# Replacements in a nanobody against the IrrE N-terminal-like domain-containing protein of Corynebacterium aquilae

The target was the IrrE N-terminal-like domain-containing protein from Corynebacterium aquilae, shown here as: MAYSAGIRIIWHNGHARGYYDNERRVISLRNGMSDREARSTLAHELGHALHGDTPTPDPVLHARQERRANEFAARLLIDPAELAVAEAAYGADTFTLARELDVSPHLIDTFRATVRTR

The starting binder was a nanobody, numbered sequentially along its chain: QVQLQESGGGLVQAGGSLRLSCAASGRLDNVLAIGWFRKAPGKEREFVAAIRWSDGRIYYADSVKGRFAFSRDNAKNTVYLQMNSLKPEDTAVYYCVAVLLLILSPDDQEIIIYWGQGTQVTVSS

Modelled complex:
Amino acid sequence: MAYSAGIRIIWHNGHARGYYDNERRVISLRNGMSDREARSTLAHELGHALHGDTPTPDPVLHARQERRANEFAARLLIDPAELAVAEAAYGADTFTLARELDVSPHLIDTFRATVRTR
Amino acid sequence: QVQLQESGGGLVQAGGSLRLSCAASGRLDNVLAIGWFRKAPGKEREFVAAIRWSDGRIYYADSVKGRFAFSRDNAKNTVYLQMNSLKPEDTAVYYCVAVLLLILSPDDQEIIIYWGQGTQVTVSS
């Protein structure tokens, strides 16, 4: 027997790149982002949904939620072998690697700093 | 609709092994990933392992890497989590999870997350 939750993908204008609203069951993505940015943001918000994250006024807990969502997105979207090949071919520049692997640059940084070193 | 049935949990001494199974049934056309999350009392839900359905790439949380092995039986639509070298901190309810992308219309897309009922794993010291 399975529990299911439908999460609608919607689009917004404004400053935030994306958000996950657990009460409305939506992931919202900012209009005007590139495809790579949108996909990376979606993976991040899916991370929140799968972990059951809810808004918190505690900055330590908030930072942990954000770090975990970024690690989830980086793990989902970045293949370690593909990154290693790209590093060998193109060097260590984060923006170059992000373009080659089709993810937002901060996910390259997240992967290298936290996912790969663990 | 997708149904997930976990099995294989139980009580085991530290250092022991268990094998979890998750049988998936129903409409699996749009599955992006199937995997495992766990929830222990007083702790937040934690990612354990998953497989990307399209290419079979497997992902592990750092806390279980090297000790747990994920596999898939395509013929039975079943995934397995072999858990070796179990520690008391692995004690949790383990949930099978399936993530689907549902396209309702060209302009209407939805992510559906199916959770199993969970299977208890208890590791005694």

All structures and outcomes below are computed by a structural model; they are likely, but none has been verified by measurement.

## The CDR3 strand beside the target's A5 and I7

The first variant carried I112V, a replacement in CDR3. Following I112V, the complex with the target was predicted to be equally stable, and the best design so far stayed as it was. I112 had only grazed the target's S4, A5 and G6, and V112 grazed S4 and A5. Both side chains are nonpolar and differ by a single carbon, so little was probably at stake where contact was already so light.

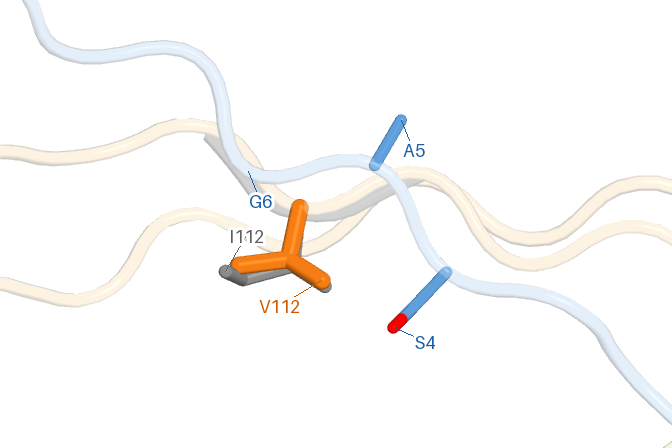
Close-up of I112V, with the old side chain in gray, the new one in orange and the target's S4, A5 and G6 in blue. The close-ups each come from a single predicted structure, whose polar contacts are dashed; a bond that most other predictions lack is treated as absent in the text.

The next variant changed the neighboring position, with I113E. This replacement was predicted to impair binding, and it was not carried forward. I113 had paired backbone to backbone with the target's A5 while its side chain lay against I7 and L50. E113 kept all of those contacts and added a salt bridge with the target's R25. The likely cost was placing a charge against nonpolar I7 and L50, which the new salt bridge did not appear to repay. Nearby, the binder's I111 also lost its contact with L42.

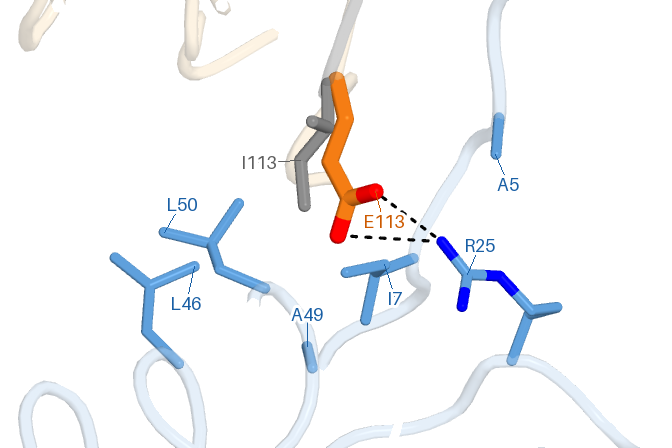
Close-up of I113E, with the target's A5, I7, R25, L46, A49 and L50.

## The tip of CDR2 and the flanks of CDR3

D55G replaced an acidic CDR2 residue with the smallest residue of all. With D55G, the binder was expected to bind the target no differently, so D55 was retained. Neither the aspartate nor the glycine made a steady contact with the target. Removing the charge and the side chain therefore disturbed nothing visible at the interface, which fits the flat outcome.

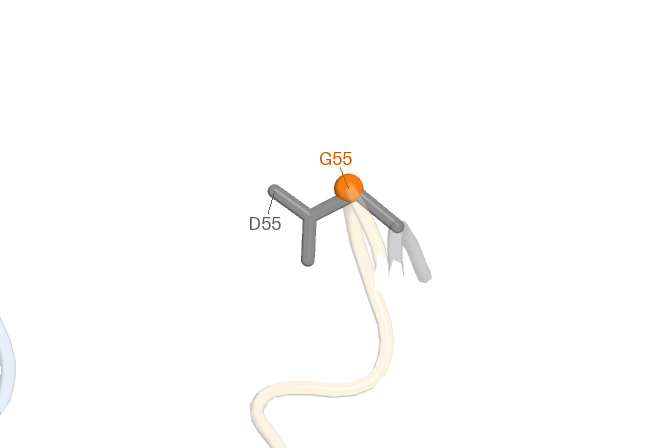
Close-up of D55G, where no target residue is close enough to be drawn.

D107Y put a large aromatic residue in place of an acidic one in CDR3. The predicted binding outcome for D107Y, with the best design so far as the point of comparison, was a wash, and D107 stayed. Neither residue reached the target steadily. The binder's I111 lost its contact with the target's L42 in this model, with no predicted penalty. Size and aromaticity probably count for little at a position that does not meet the target.

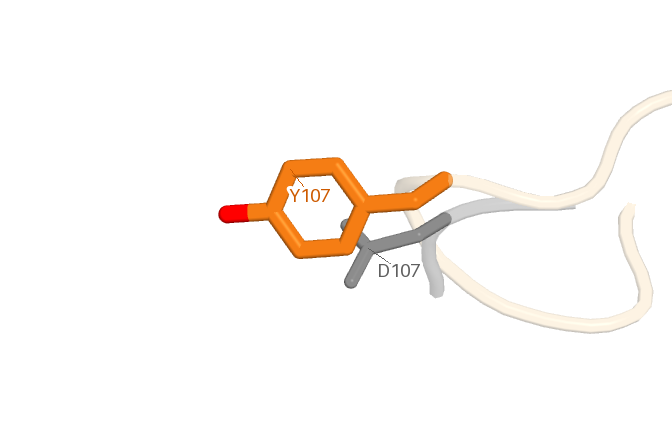
Close-up of D107Y, where no target residue is close enough to be drawn.

Y114F removed only a hydroxyl group, near the end of CDR3. Following Y114F, the complex was modelled as equally stable, and the tyrosine was kept. Y114 had lain against the target's A2 and S4; F114 kept S4 but not A2. The aromatic ring remained, and no hydrogen bond from the tyrosine's hydroxyl to the target had been seen, so its loss probably cost little.

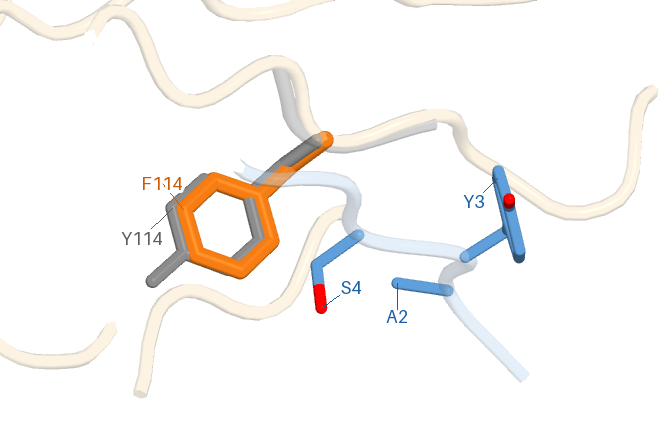
Close-up of Y114F, with the target's A2, Y3 and S4.

## CDR2 beside D79 and P80

R57Y exchanged a long, positively charged CDR2 side chain for an aromatic one. This replacement was predicted to strengthen binding, and Y57 became part of the best design so far. R57 had formed a salt bridge with the target's D79. Y57 gave that up and rested against P80 instead. An aromatic ring suits the nonpolar surface of a proline, and here that contact may have been worth more than the charge pair it replaced.

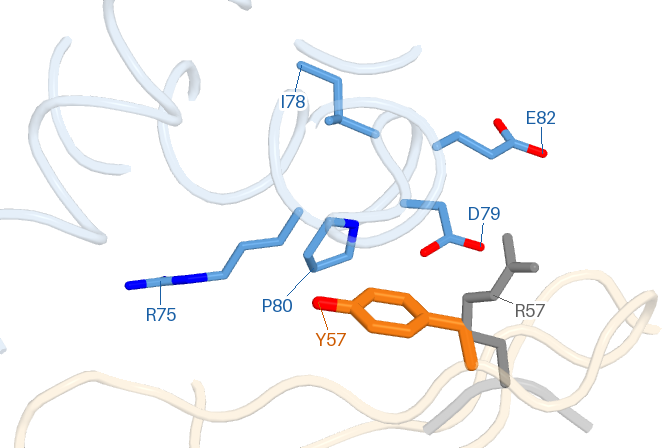
Close-up of R57Y, with the target's R75, I78, D79, P80 and E82.

## CDR3 side chains near G6 and the L42–L46 patch

I112L returned to the first position tested, now alongside Y57. With I112L, the binder was expected to bind the target no differently, and I112 remained. Isoleucine and leucine are equal in size and both nonpolar, and each only brushed the target's A5 and G6. The binder's Q117 gained a contact with the target's M1, without a predicted benefit.

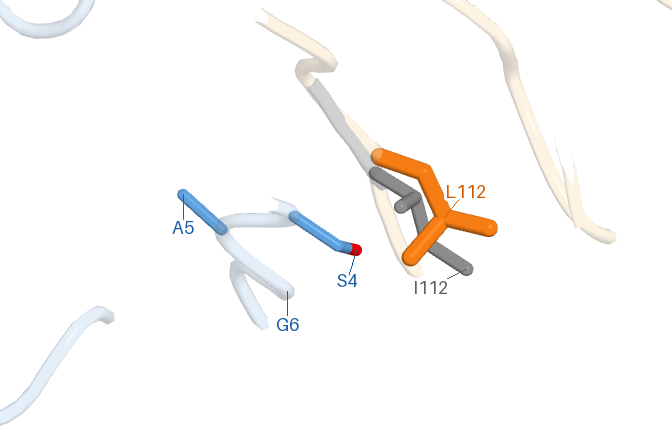
Close-up of I112L, with the target's S4, A5 and G6.

I111L made the same kind of exchange one position earlier, where the side chain was more engaged. The predicted outcome for I111L, against the best design so far, was again a wash, and I111 was kept. L111 preserved the backbone pairing with the target's I7 and the contact with I9, but lost L42 and L46. Elsewhere, Y57 gained a hydrogen bond to the backbone of I78, and Q109 settled against I9. These gains may have offset the lost packing.

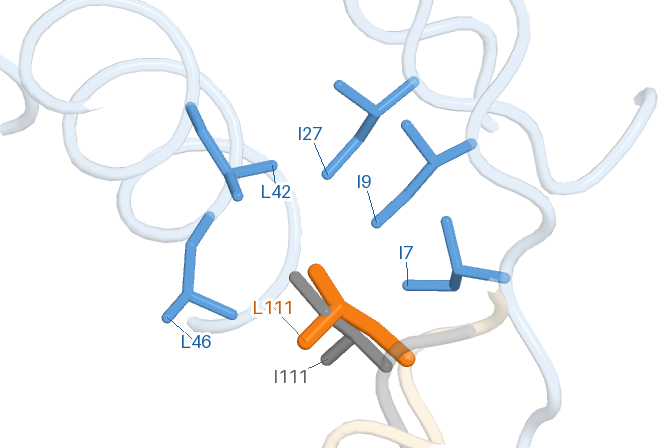
Close-up of I111L, with the target's I7, I9, I27, L42 and L46.

## CDR2 at the backbone of L76

R52Q replaced a charged CDR2 side chain with a shorter, neutral one. Following R52Q, the complex was predicted to be far less stable, and R52 was retained. The arginine side chain had held a hydrogen bond to the backbone of the target's L76. For Q52 the model settled on no reliable placement, so there were no new contacts to compare. Glutamine is polar too, but its shorter side chain may not have made up for the loss of the arginine.

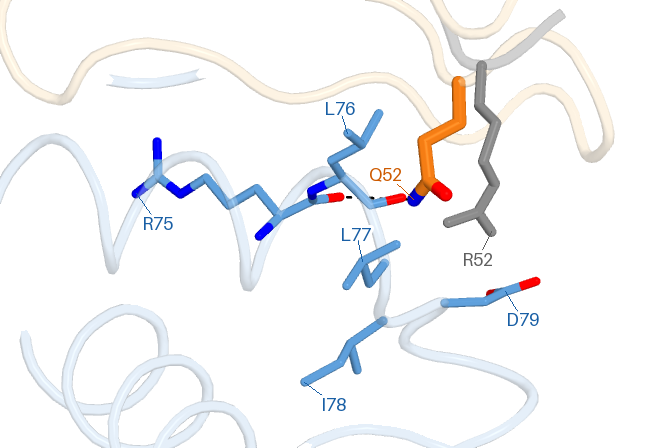
Close-up of R52Q, with the target's R75, L76, L77, I78 and D79.

## CDR3 beside S4 and I9

Y114E put a negative charge where Y114F had kept the ring. Y114E was predicted to make no difference to binding, and Y114 stayed in place. The tyrosine had lain against the target's S4, while E114 merely grazed Y3 and S4. The binder's I113 lost its backbone bond with A5 but gained contact with L46, and E110 shifted from G6 to R8. The contacts changed in both directions, and they do not settle why the result was flat.

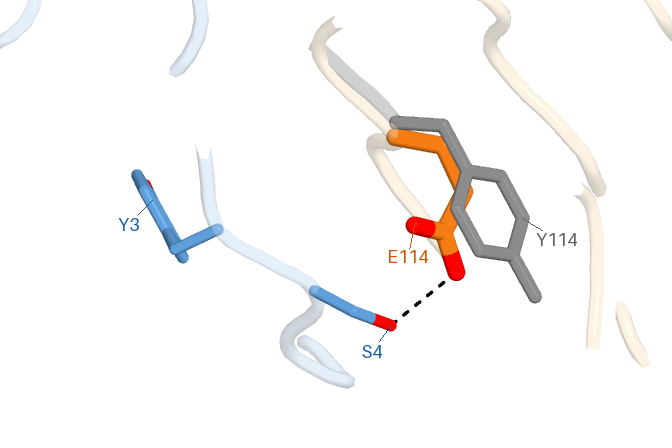
Close-up of Y114E, with the target's Y3 and S4.

Q109N shortened a CDR3 side chain by one carbon while keeping its amide group. With Q109N, the binder was expected to bind the target no differently, and Q109 was kept. Both residues formed the same backbone-to-backbone hydrogen bond with the target's I9. Because that bond does not involve the side chain, a small change there probably mattered little.

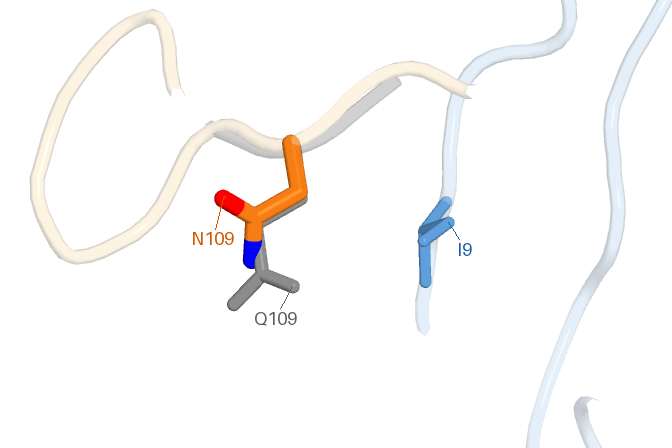
Close-up of Q109N, with the target's I9.

## CDR2 and CDR1 around F72, R75 and L76

Y59Q removed an aromatic ring from CDR2. The predicted binding outcome for Y59Q, compared with the best design so far, was a loss, and the tyrosine was retained. Y59 had lain across the target's R75 and L76. Q59 still touched R75 and added a hydrogen bond to its backbone, but no longer covered L76. The lost ring and its nonpolar contact probably outweighed the new bond.

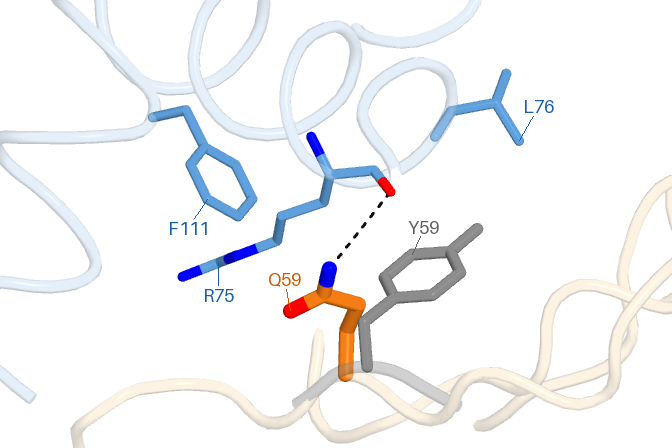
Close-up of Y59Q, with the target's R75, L76 and F111.

A33L enlarged a small nonpolar residue in CDR1. Following A33L, the complex was predicted to be more stable, and L33 joined Y57 in the best design so far. A33 had only grazed the target's L76; L33 reached both F72 and L76, though still lightly. A larger nonpolar side chain suits these two nonpolar neighbors, which may explain the predicted gain. Q117 also came to rest against M1.

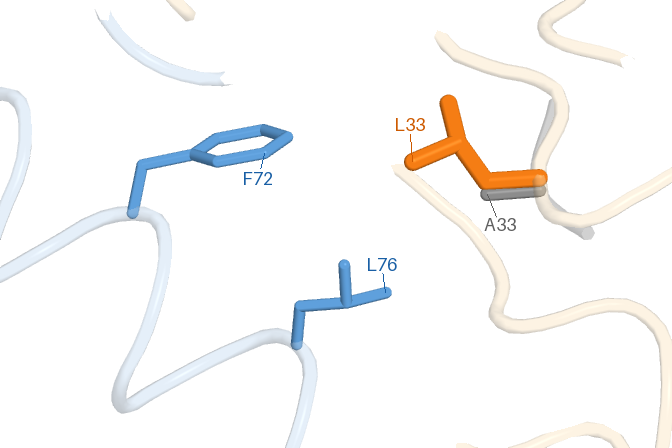
Close-up of A33L, with the target's F72 and L76.

R52I tested a nonpolar side chain at the arginine position, now alongside L33. This replacement was predicted to impair binding, and R52 stayed. I52 lay against the target's L76 but could not form the hydrogen bond to its backbone. The binder's D62 also lost a salt bridge with R75, and K65 lost its contact with R118. Nonpolar contact with L76 apparently did not compensate.

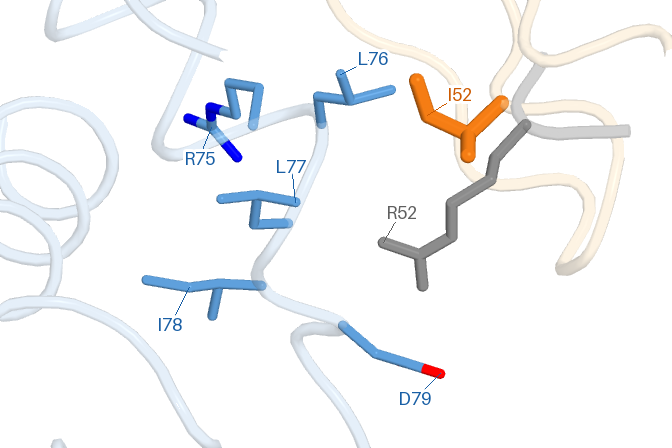
Close-up of R52I, with the target's R75, L76, L77, I78 and D79.

## CDR3 near G6 and R8, and CDR2 near L76

E110Y replaced an acidic CDR3 residue with an aromatic one. With E110Y, the binder was expected to bind the target no differently, and E110 was kept. E110 had lain against the target's G6 and I7, whereas Y110 moved onto R8. The binder's D62 lost a salt bridge with R118, and I111 lost contact with L46. The contacts do not show what balanced those losses.

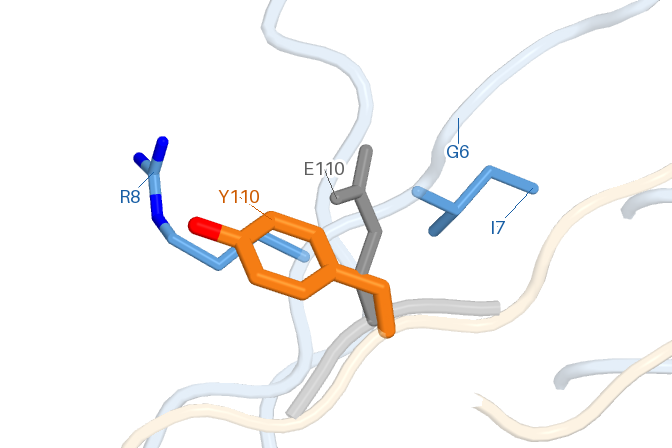
Close-up of E110Y, with the target's G6, I7 and R8.

R52L placed another nonpolar side chain at position 52. The predicted outcome for R52L, against the best design so far, was a loss, and the arginine was kept. L52 only grazed the target's L76 and made no hydrogen bond to its backbone. As with R52I, the missing polar contact is the likeliest reason.

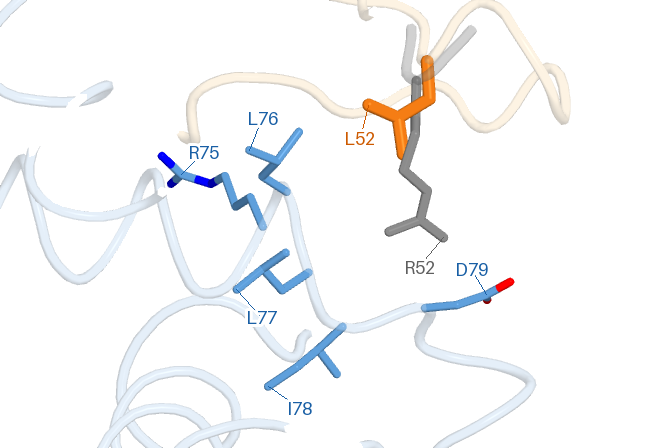
Close-up of R52L, with the target's R75, L76, L77, I78 and D79.

## The best design and what this target wants

The best design overall combined R57Y and A33L, and its binding was predicted to be far better than that of the starting nanobody: QVQLQESGGGLVQAGGSLRLSCAASGRLDNVLLIGWFRKAPGKEREFVAAIRWSDGYIYYADSVKGRFAFSRDNAKNTVYLQMNSLKPEDTAVYYCVAVLLLILSPDDQEIIIYWGQGTQVTVSS

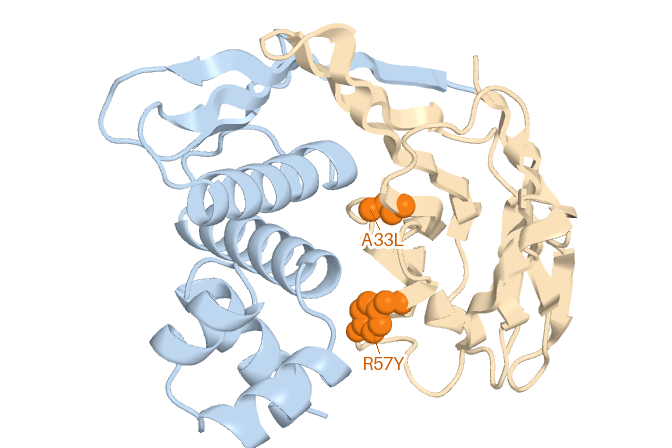
The whole final complex, with the target in pale blue, the binder in pale orange and the side chains that differ from the start as orange spheres.

The predictions favor a binder that keeps arginine at position 52, where its side chain bonds to the backbone of the target's L76; glutamine, isoleucine and leucine were all expected to do worse. Around that anchor, they favor aromatic residues at 59, against R75 and L76, and at 57, against P80, with a larger nonpolar residue at 33, near F72 and L76.

In CDR3, the predictions favor a nonpolar side chain at position 113, against I7 and L50, and a glutamate there is best avoided, even with a salt bridge within reach. The tested changes at 109, 110, 111, 112 and 114 were predicted to be neutral, so those positions offer some freedom, although each was tried with only one or two replacements. Positions 55 and 107 made no steady contact before or after their replacements, and changing them offered no predicted gain.